Designing a nanobody against a Kangiellaceae isomerase

The target is a peptidyl-prolyl cis-trans isomerase from Kangiellaceae, or possibly one domain of it. Its binding site spans strands, loops and a short helical stretch, mixing hydrophobic and charged side chains. All structures and binding outcomes here come from computation, not measurement.

Target: MPLPKLLTLKTTQGDIVIRLFEDTPYTAANFIKLAQQGFYDKSYFHRVIPNFVAQGGGRFGDGSGSVGYSIREELNQRSHRYGTIGMATSGKDTGGGQFFINLAPNLHLDSNYTIFAEVIAGMEVALKLKQNDQVLVVEIN

Starting nanobody: QVQLVESGGGLVQAGGSLRLSCAASGSIASAILAGWYRQAPGKQRELVAAILYDGRIYYADSVKGRFTLSRDNAKNTVYLQMNSLKPEDTAVYYCNVDLKIEYWGQGTQVTVSS

Co-folded model of the target and the binder:
């Protein structure tokens, strides 16, 4: 079965619709699998910095609650532009599940973090996110 | 691997000052972010202050004007100067450094008495 292209992050600030990129199939498949398993249900945006990123995918508000594994990076020629979504890495108990929404161009992250999706609707919701806001559920379309 | 060791916590009366230090076992010059979180009993951990890779500094609204974050790359150390402390600043303070992998310190207790 082809991977779904669109997901909706239903958050405490509203809905954010994202499109998964075809050139990062391993990262996209991992994100979908975790969503289907309920990993993101009631997860937290533990690091939200205006004009930088909104980072989430931790099940507790401290960036913890890992999947217990790491996925390899799928670097591409895309840039961390406004509204793109990258895969975060973390040293403690959090690997392969955390993601960040670029709230500004963050081109210094290029070639260092996989860019696997972009926001296609609800960027204004992403801009309202504050730390400890939650993803309530990820709906796969 | 980078280890982070916090120091400078303690008991202080309201209106007082403390300076927290976070010494890293390796270079933090290329960190995407370095800063401090805090967690009060029964509360979620919150970001207090962070220095970004480009030198921008973020402060939570609750600490703006009272806390000053700085970094000394030669010593691989991040500092949080906390002035005009209030009882609501009572928390465990955790150092956090993002070098593509997030590193966390073990925490240092700050207690502000009225």
């Amino acid at each position: 079965m082809p991977l779904p292209k669109l997901l909706t992050l239903k958050t405490t600030q509203g809905d954010i619709v994202i499109r998964l990129f075809e050139d990062t199939p391993y990262t996209a498949a991992n994100f979908i699998k975790l969503a289907q398993q309920g990993f993101y249900d009631k997860s937290y945006f533990h690091r939200v910095i205006p004009n930088f990123v909104a980072q989430g995918g931790g099940r507790f508000g401290d960036g913890s609650g890992s999947v217990g594994y790491s996925i390899r990076e799928e670097l591409n020629q895309r840039s961390h532009r406004y509204g793109t979504i990258g895969m975060a890495t973390s040293g403690k108990d959090t690997g392969g599940g955390q993601f960040f929404i670029n709230l500004a161009p963050n081109l210094h992250l290029d070639s260092n973090y996989t860019i696997f999706a972009e926001v296609i609707a609800g960027m204004e919701v992403a801009l309202k996110l504050k730390q400890n806001d939650q993803v309530l559920v990820v709906e796969i379309n | 691997q980078v280890q982070l060791v916090e120091s400078g916590g303690g008991l202080v009366q309201a209106g007082g000052s403390l300076r927290l230090s976070c010494a890293a076992s390796g270079s933090i010059a290329s960190a995407i972010l370095a800063g401090w979180y805090r967690q009060a009993p029964g509360k979620q951990r919150e970001l207090v202050a962070a220095i970004l890779y480009d030198g921008r500094i973020y402060y939570a609204d609750s600490v703006k004007g009272r806390f000053t974050l700085s970094r000394d790359n030669a010593k691989n150390t991040v500092y949080l100067q906390m002035n005009s402390l209030k009882p609501e600043d009572t928390a465990v303070y955790y150092c956090n450094v993002d070098l593509k992998i997030e590193y966390w310190g073990q925490g240092t207790q700050v207690t502000v008495s009225s």

Numbering is sequential along each chain, not an antibody scheme. Substitutions are always in the binder, and each design is built on and compared with the reference, the best so far.

1. Q: What does Y58→D do in CDR2? A: The design is expected to be a weaker binder. Tyrosine packs against target I49 and P50, whereas with aspartate no reliable pose emerges. A short, charged side chain probably covers this nonpolar patch poorly.

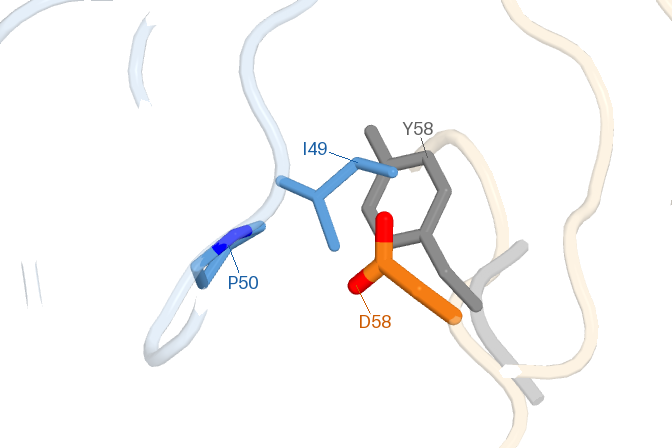
Y58→D beside target I49 and P50, with the old side chain gray, the new one orange and target residues blue, as in all close-ups. In every panel, a dashed line is a polar contact in that particular model; the discussion ignores those that don't recur across predictions.

2. Q: What about L52→I/D98→A, in CDR2 and CDR3? A: A stronger binder is expected, and this becomes the reference. Position 52 keeps target F52 but leaves I49, while position 98 gives up its salt bridge to target R47. Binder Y53 trades its hydrogen bond with target H108 for packing on F52, and binder Y37 bonds to the target H46 backbone. Neither substitution can take sole credit, but that salt bridge appears dispensable.

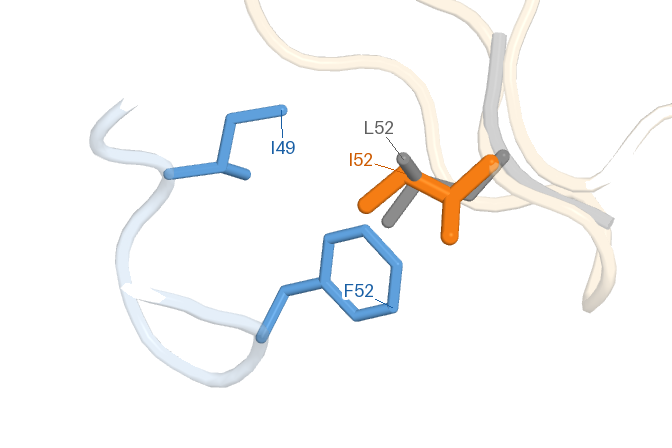
L52→I with target I49 and F52.

3. Q: How does L33→I/K100→G/E102→L, across CDR1 and CDR3, fare? A: It is expected to bind much more weakly. In the reference, binder L33 packs on target R47, E102 forms a salt bridge with it, and the K100 backbone bonds to target T89. The variant cannot be placed with confidence, and these contacts alone do not reveal why.

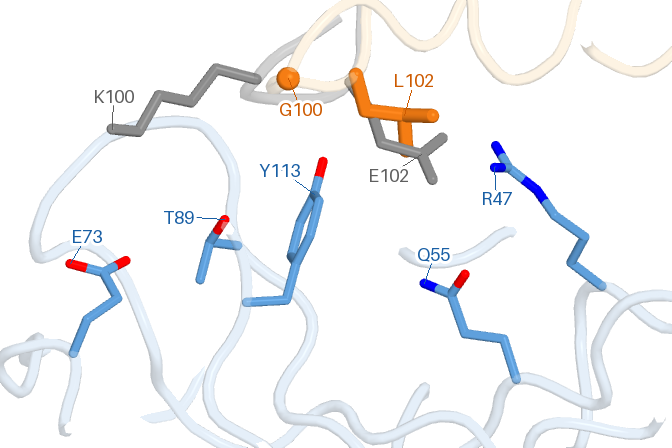
K100→G and E102→L with target R47, Q55, E73, T89 and Y113.

4. Q: What follows from Y53→L/L99→Y/E102→I? A: We expect a much weaker binder. Binder Y53 in CDR2 normally lies against target F52 and H108, while in CDR3 the L99 backbone bonds to target Y113 and E102 pairs with R47. No dependable pose remains. Losing the ring at 53 or adding bulk at 99 could be responsible.

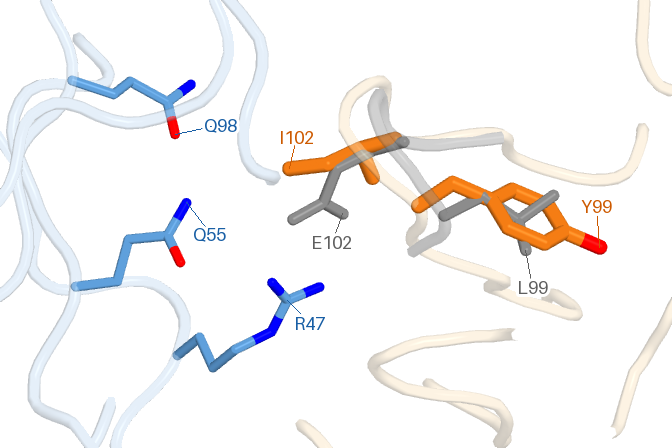
E102→I and L99→Y laid onto the reference pose, with target R47, Q55 and Q98.

5. Q: Suppose CDR2 takes Y53→H/R56→E/Y58→S? A: This is expected to be a much weaker binder, and its placement is uncertain. The substitutions replace both tyrosines, which cover target F52, H108, I49 and P50, and the arginine that bonds to the target N51 backbone. Glutamate cannot donate that hydrogen bond, and serine offers little packing surface, though their separate effects are unknown.

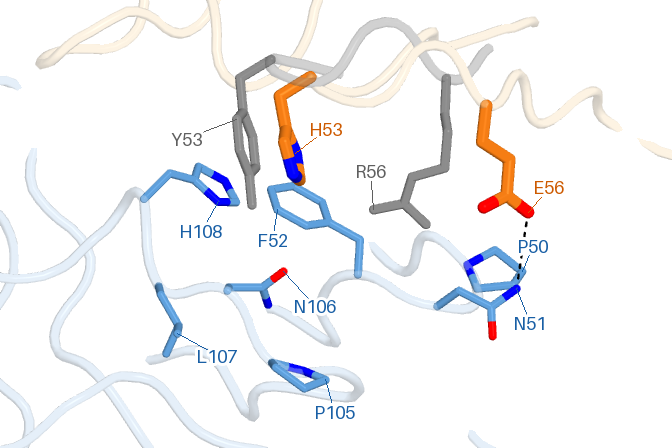
Y53→H and R56→E with target P50, N51, F52 and P105 through H108.

6. Q: What happens with L33→I/A98→G/E102→L? A: The result is expected to be a much stronger binder and becomes the reference. Binder I33 still packs on target R47, and L102 exchanges the salt bridge for packing on target S90. Where alanine had no steady contact, the G98 backbone bonds to R47. Neighboring L99 gains backbone bonds to target R47 and Q55 and packs on target F100. Design 3 shares two of these substitutions, so glycine at 98 plausibly helps CDR3 settle closer.

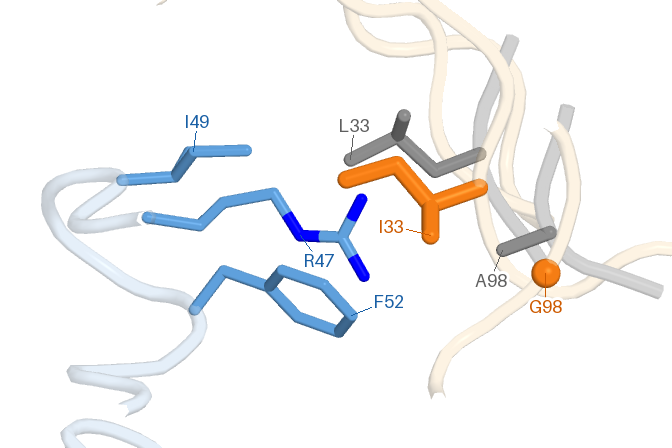
L33→I and A98→G with target R47, I49 and F52.

7. Q: And G98→Y/K100→L/L102→Q, all in CDR3? A: Much weaker binding is expected, with no trustworthy pose. In the reference, binder G98 bonds to target R47, K100 lies along target A88, T89 and S90 and bonds to the T89 and T94 backbones, and L102 touches S90. A ring at 98 may obstruct the backbone's approach, although the other substitutions could contribute.

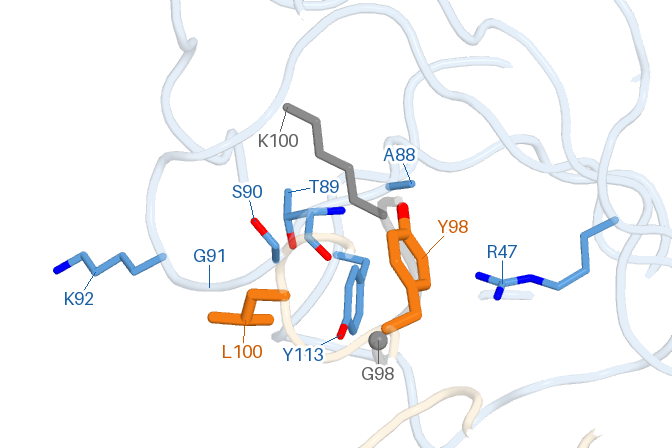
K100→L and G98→Y laid onto the reference pose, with target R47, A88 through K92, and Y113.

8. Q: Where does Y53→W/L99→V lead? A: It leads to what is expected to be a much weaker binder. Binder Y53 rests on target F52 and H108, and L99 on target F100 and Y113, but the variant finds no settled position. Tryptophan may be too large, or valine too short and too branched near a backbone that bonds to target R47 and Q55.

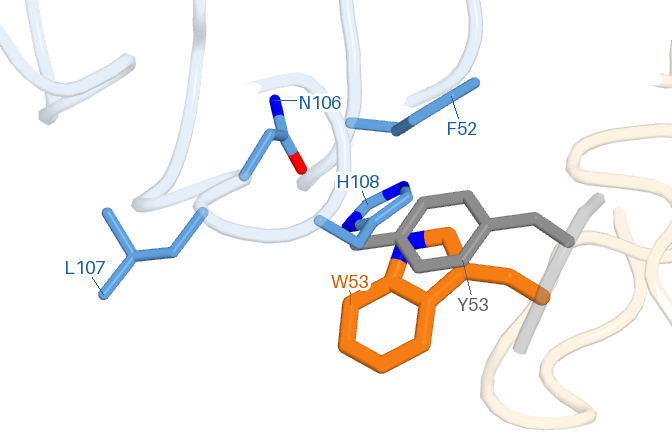
Y53→W with target F52, N106, L107 and H108.

9. Q: What does Y58→R do in CDR2? A: This design is expected to bind much more weakly. The tyrosine packing on target I49 and P50 gives way to an unresolved pose. Since both charges fare poorly here, the patch probably prefers a flat, largely nonpolar partner.

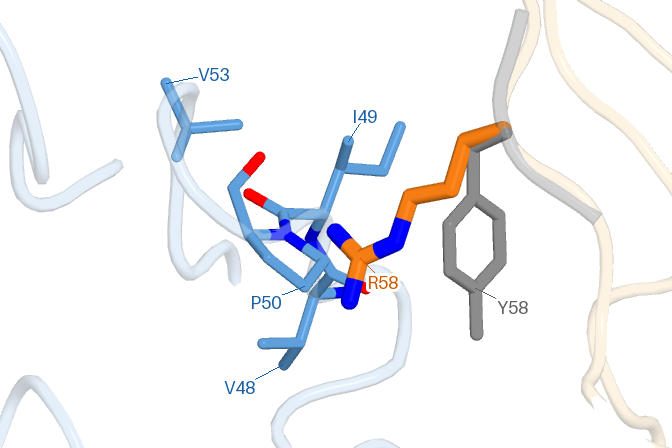
Y58→R laid onto the reference pose, with target V48, I49, P50 and V53.

10. Q: How about I32→W in CDR1? A: A much weaker binder is expected. Isoleucine nestles against target L109 and Y113, while the tryptophan variant cannot be positioned reliably. Both side chains are hydrophobic, so size or shape is the likely problem.

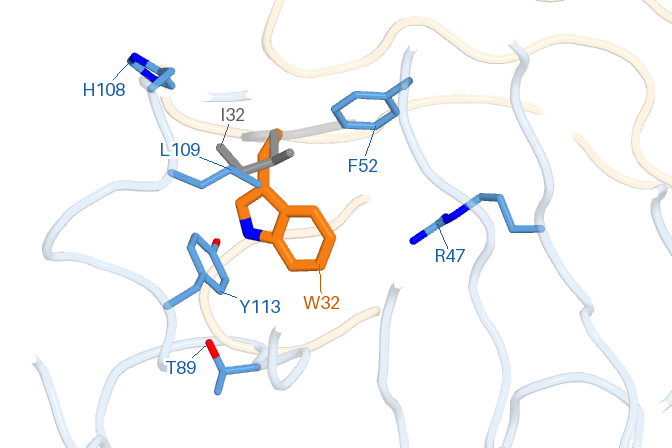
I32→W laid onto the reference pose, with target R47, F52, T89, H108, L109 and Y113.

11. Q: What comes of G98→D/K100→G in CDR3? A: The pair is expected to make a much weaker binder, and no clear pose emerges. Position 100 loses the side chain lying along target A88 to S90. Aspartate at 98 could in principle pair with target R47, but may instead disturb the backbone bond that glycine makes there.

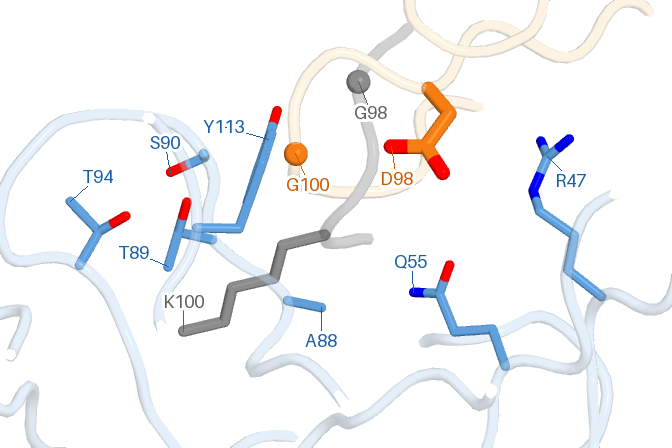
K100→G and G98→D with target R47, Q55, A88, T89, S90, T94 and Y113.

12. Q: What is the effect of I52→V in CDR2? A: We expect a weaker binder. Valine still packs on target F52, binder I33 gains target I49, and framework Q44 loses its packing on target Y44. The contacts offer no clear explanation, though the smaller side chain may fill the space less well.

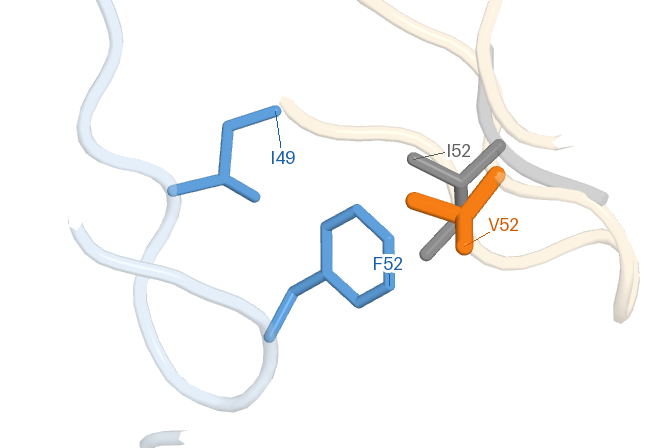
I52→V with target I49 and F52.

13. Q: Suppose CDR3 takes N96→Q/G98→W/K100→S? A: It is expected to be a much weaker binder, with its placement in doubt. Binder N96 and the G98 backbone both bond to target R47 in the reference, and K100 lines target A88 to S90. Bulk at 98 is again a plausible cause, but is not isolated.

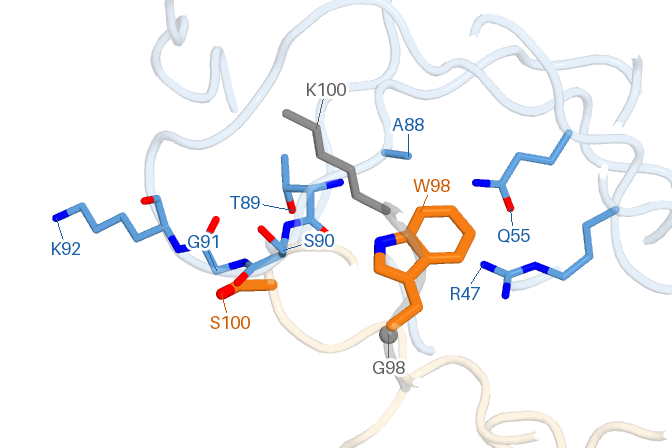
K100→S and G98→W laid onto the reference pose, with target R47, Q55 and A88 through K92.

14. Q: What does K100→G do by itself? A: This is expected to be a stronger binder and becomes the reference. Glycine gives up lysine's packing and its bond to target T94 but keeps the backbone bond to target T89. Binder L99 gains target L109, I101 gains target G65, and Q44 bonds to target N132, while CDR3 loses some contacts with target R47, Q98 and S90. The loop seems to reseat itself. Designs 3 and 11 differ from this one only in having alanine or aspartate at 98, which singles out glycine there as important.

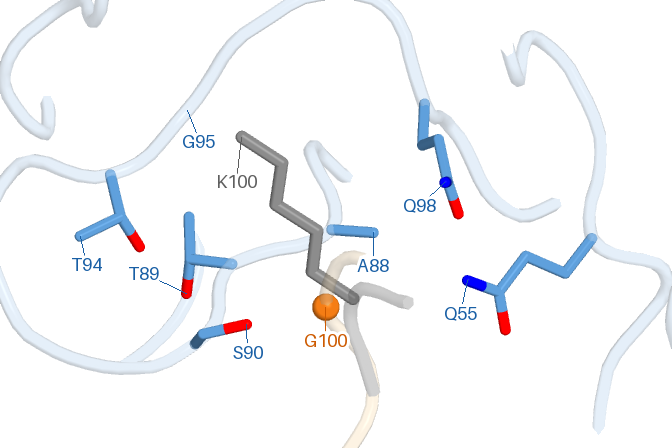
K100→G with target Q55, A88, T89, S90, T94, G95 and Q98.

15. Q: How does Y53→F/G100→K/L102→Q fare? A: Much weaker binding is expected. Binder F53 retains target F52 and H108. K100 swaps the backbone bond to target T89 for a salt bridge with E73, and Q102 leaves target G63 to bond with R47. Binder I101 loses target S64 and G65, and framework R45 loses its salt bridge to target D62. The new polar contacts apparently do not repay these losses.

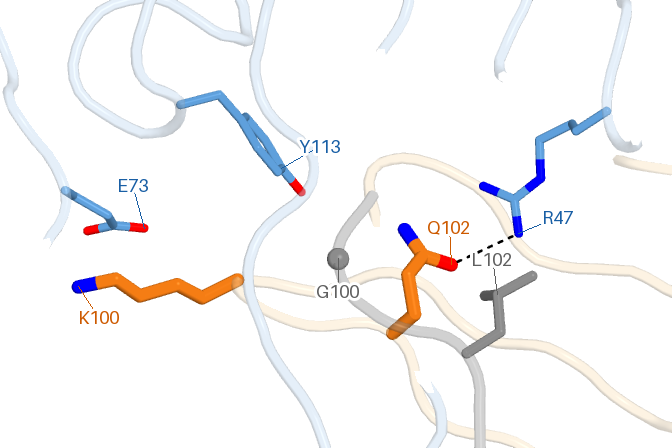
G100→K and L102→Q with target R47, E73 and Y113, the old binder laid onto the new pose.

Design 14 is the best overall, carrying L33→I/L52→I/D98→G/K100→G/E102→L. Its modelled interface is confident, and it is expected to be a much stronger binder than the start.

Final nanobody: QVQLVESGGGLVQAGGSLRLSCAASGSIASAIIAGWYRQAPGKQRELVAAIIYDGRIYYADSVKGRFTLSRDNAKNTVYLQMNSLKPEDTAVYYCNVGLGILYWGQGTQVTVSS

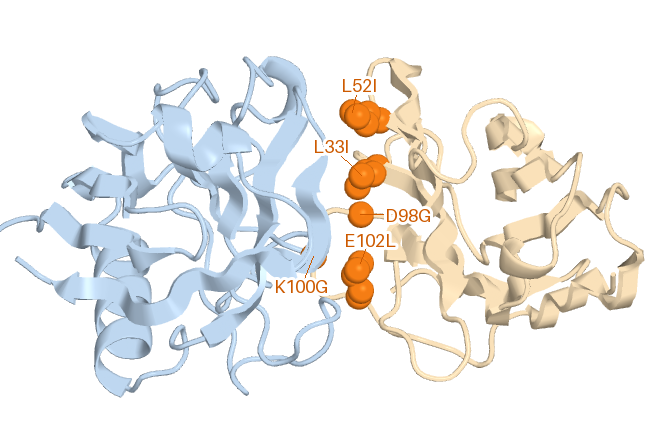
The final complex, with the target pale blue, the binder pale orange and side chains that differ from the start as orange spheres.

What does this target want? The predictions favor a CDR3 that binds largely through its backbone: G98 to target R47, L99 to Q55, G100 to T89, I101 to S90 and L102 to G63. Glycine is best supported at 98, and helps at 100 when 98 is also glycine. Around this, they favor moderately sized hydrophobic side chains: binder I32 and L99 on target L109 and Y113, binder I33 on target R47, and binder I52 on target F52. Tyrosine suits 58, over target I49 and P50, and is retained at 53, against target F52 and H108. Binder R56 bonds to target N51, while framework R45 and W104 hold target D62.

The predictions disfavor charge at 58, tryptophan at 32, valine at 52 and a side chain at 98 in the final loop. Salt bridges from CDR3 appear to matter less than a close backbone fit.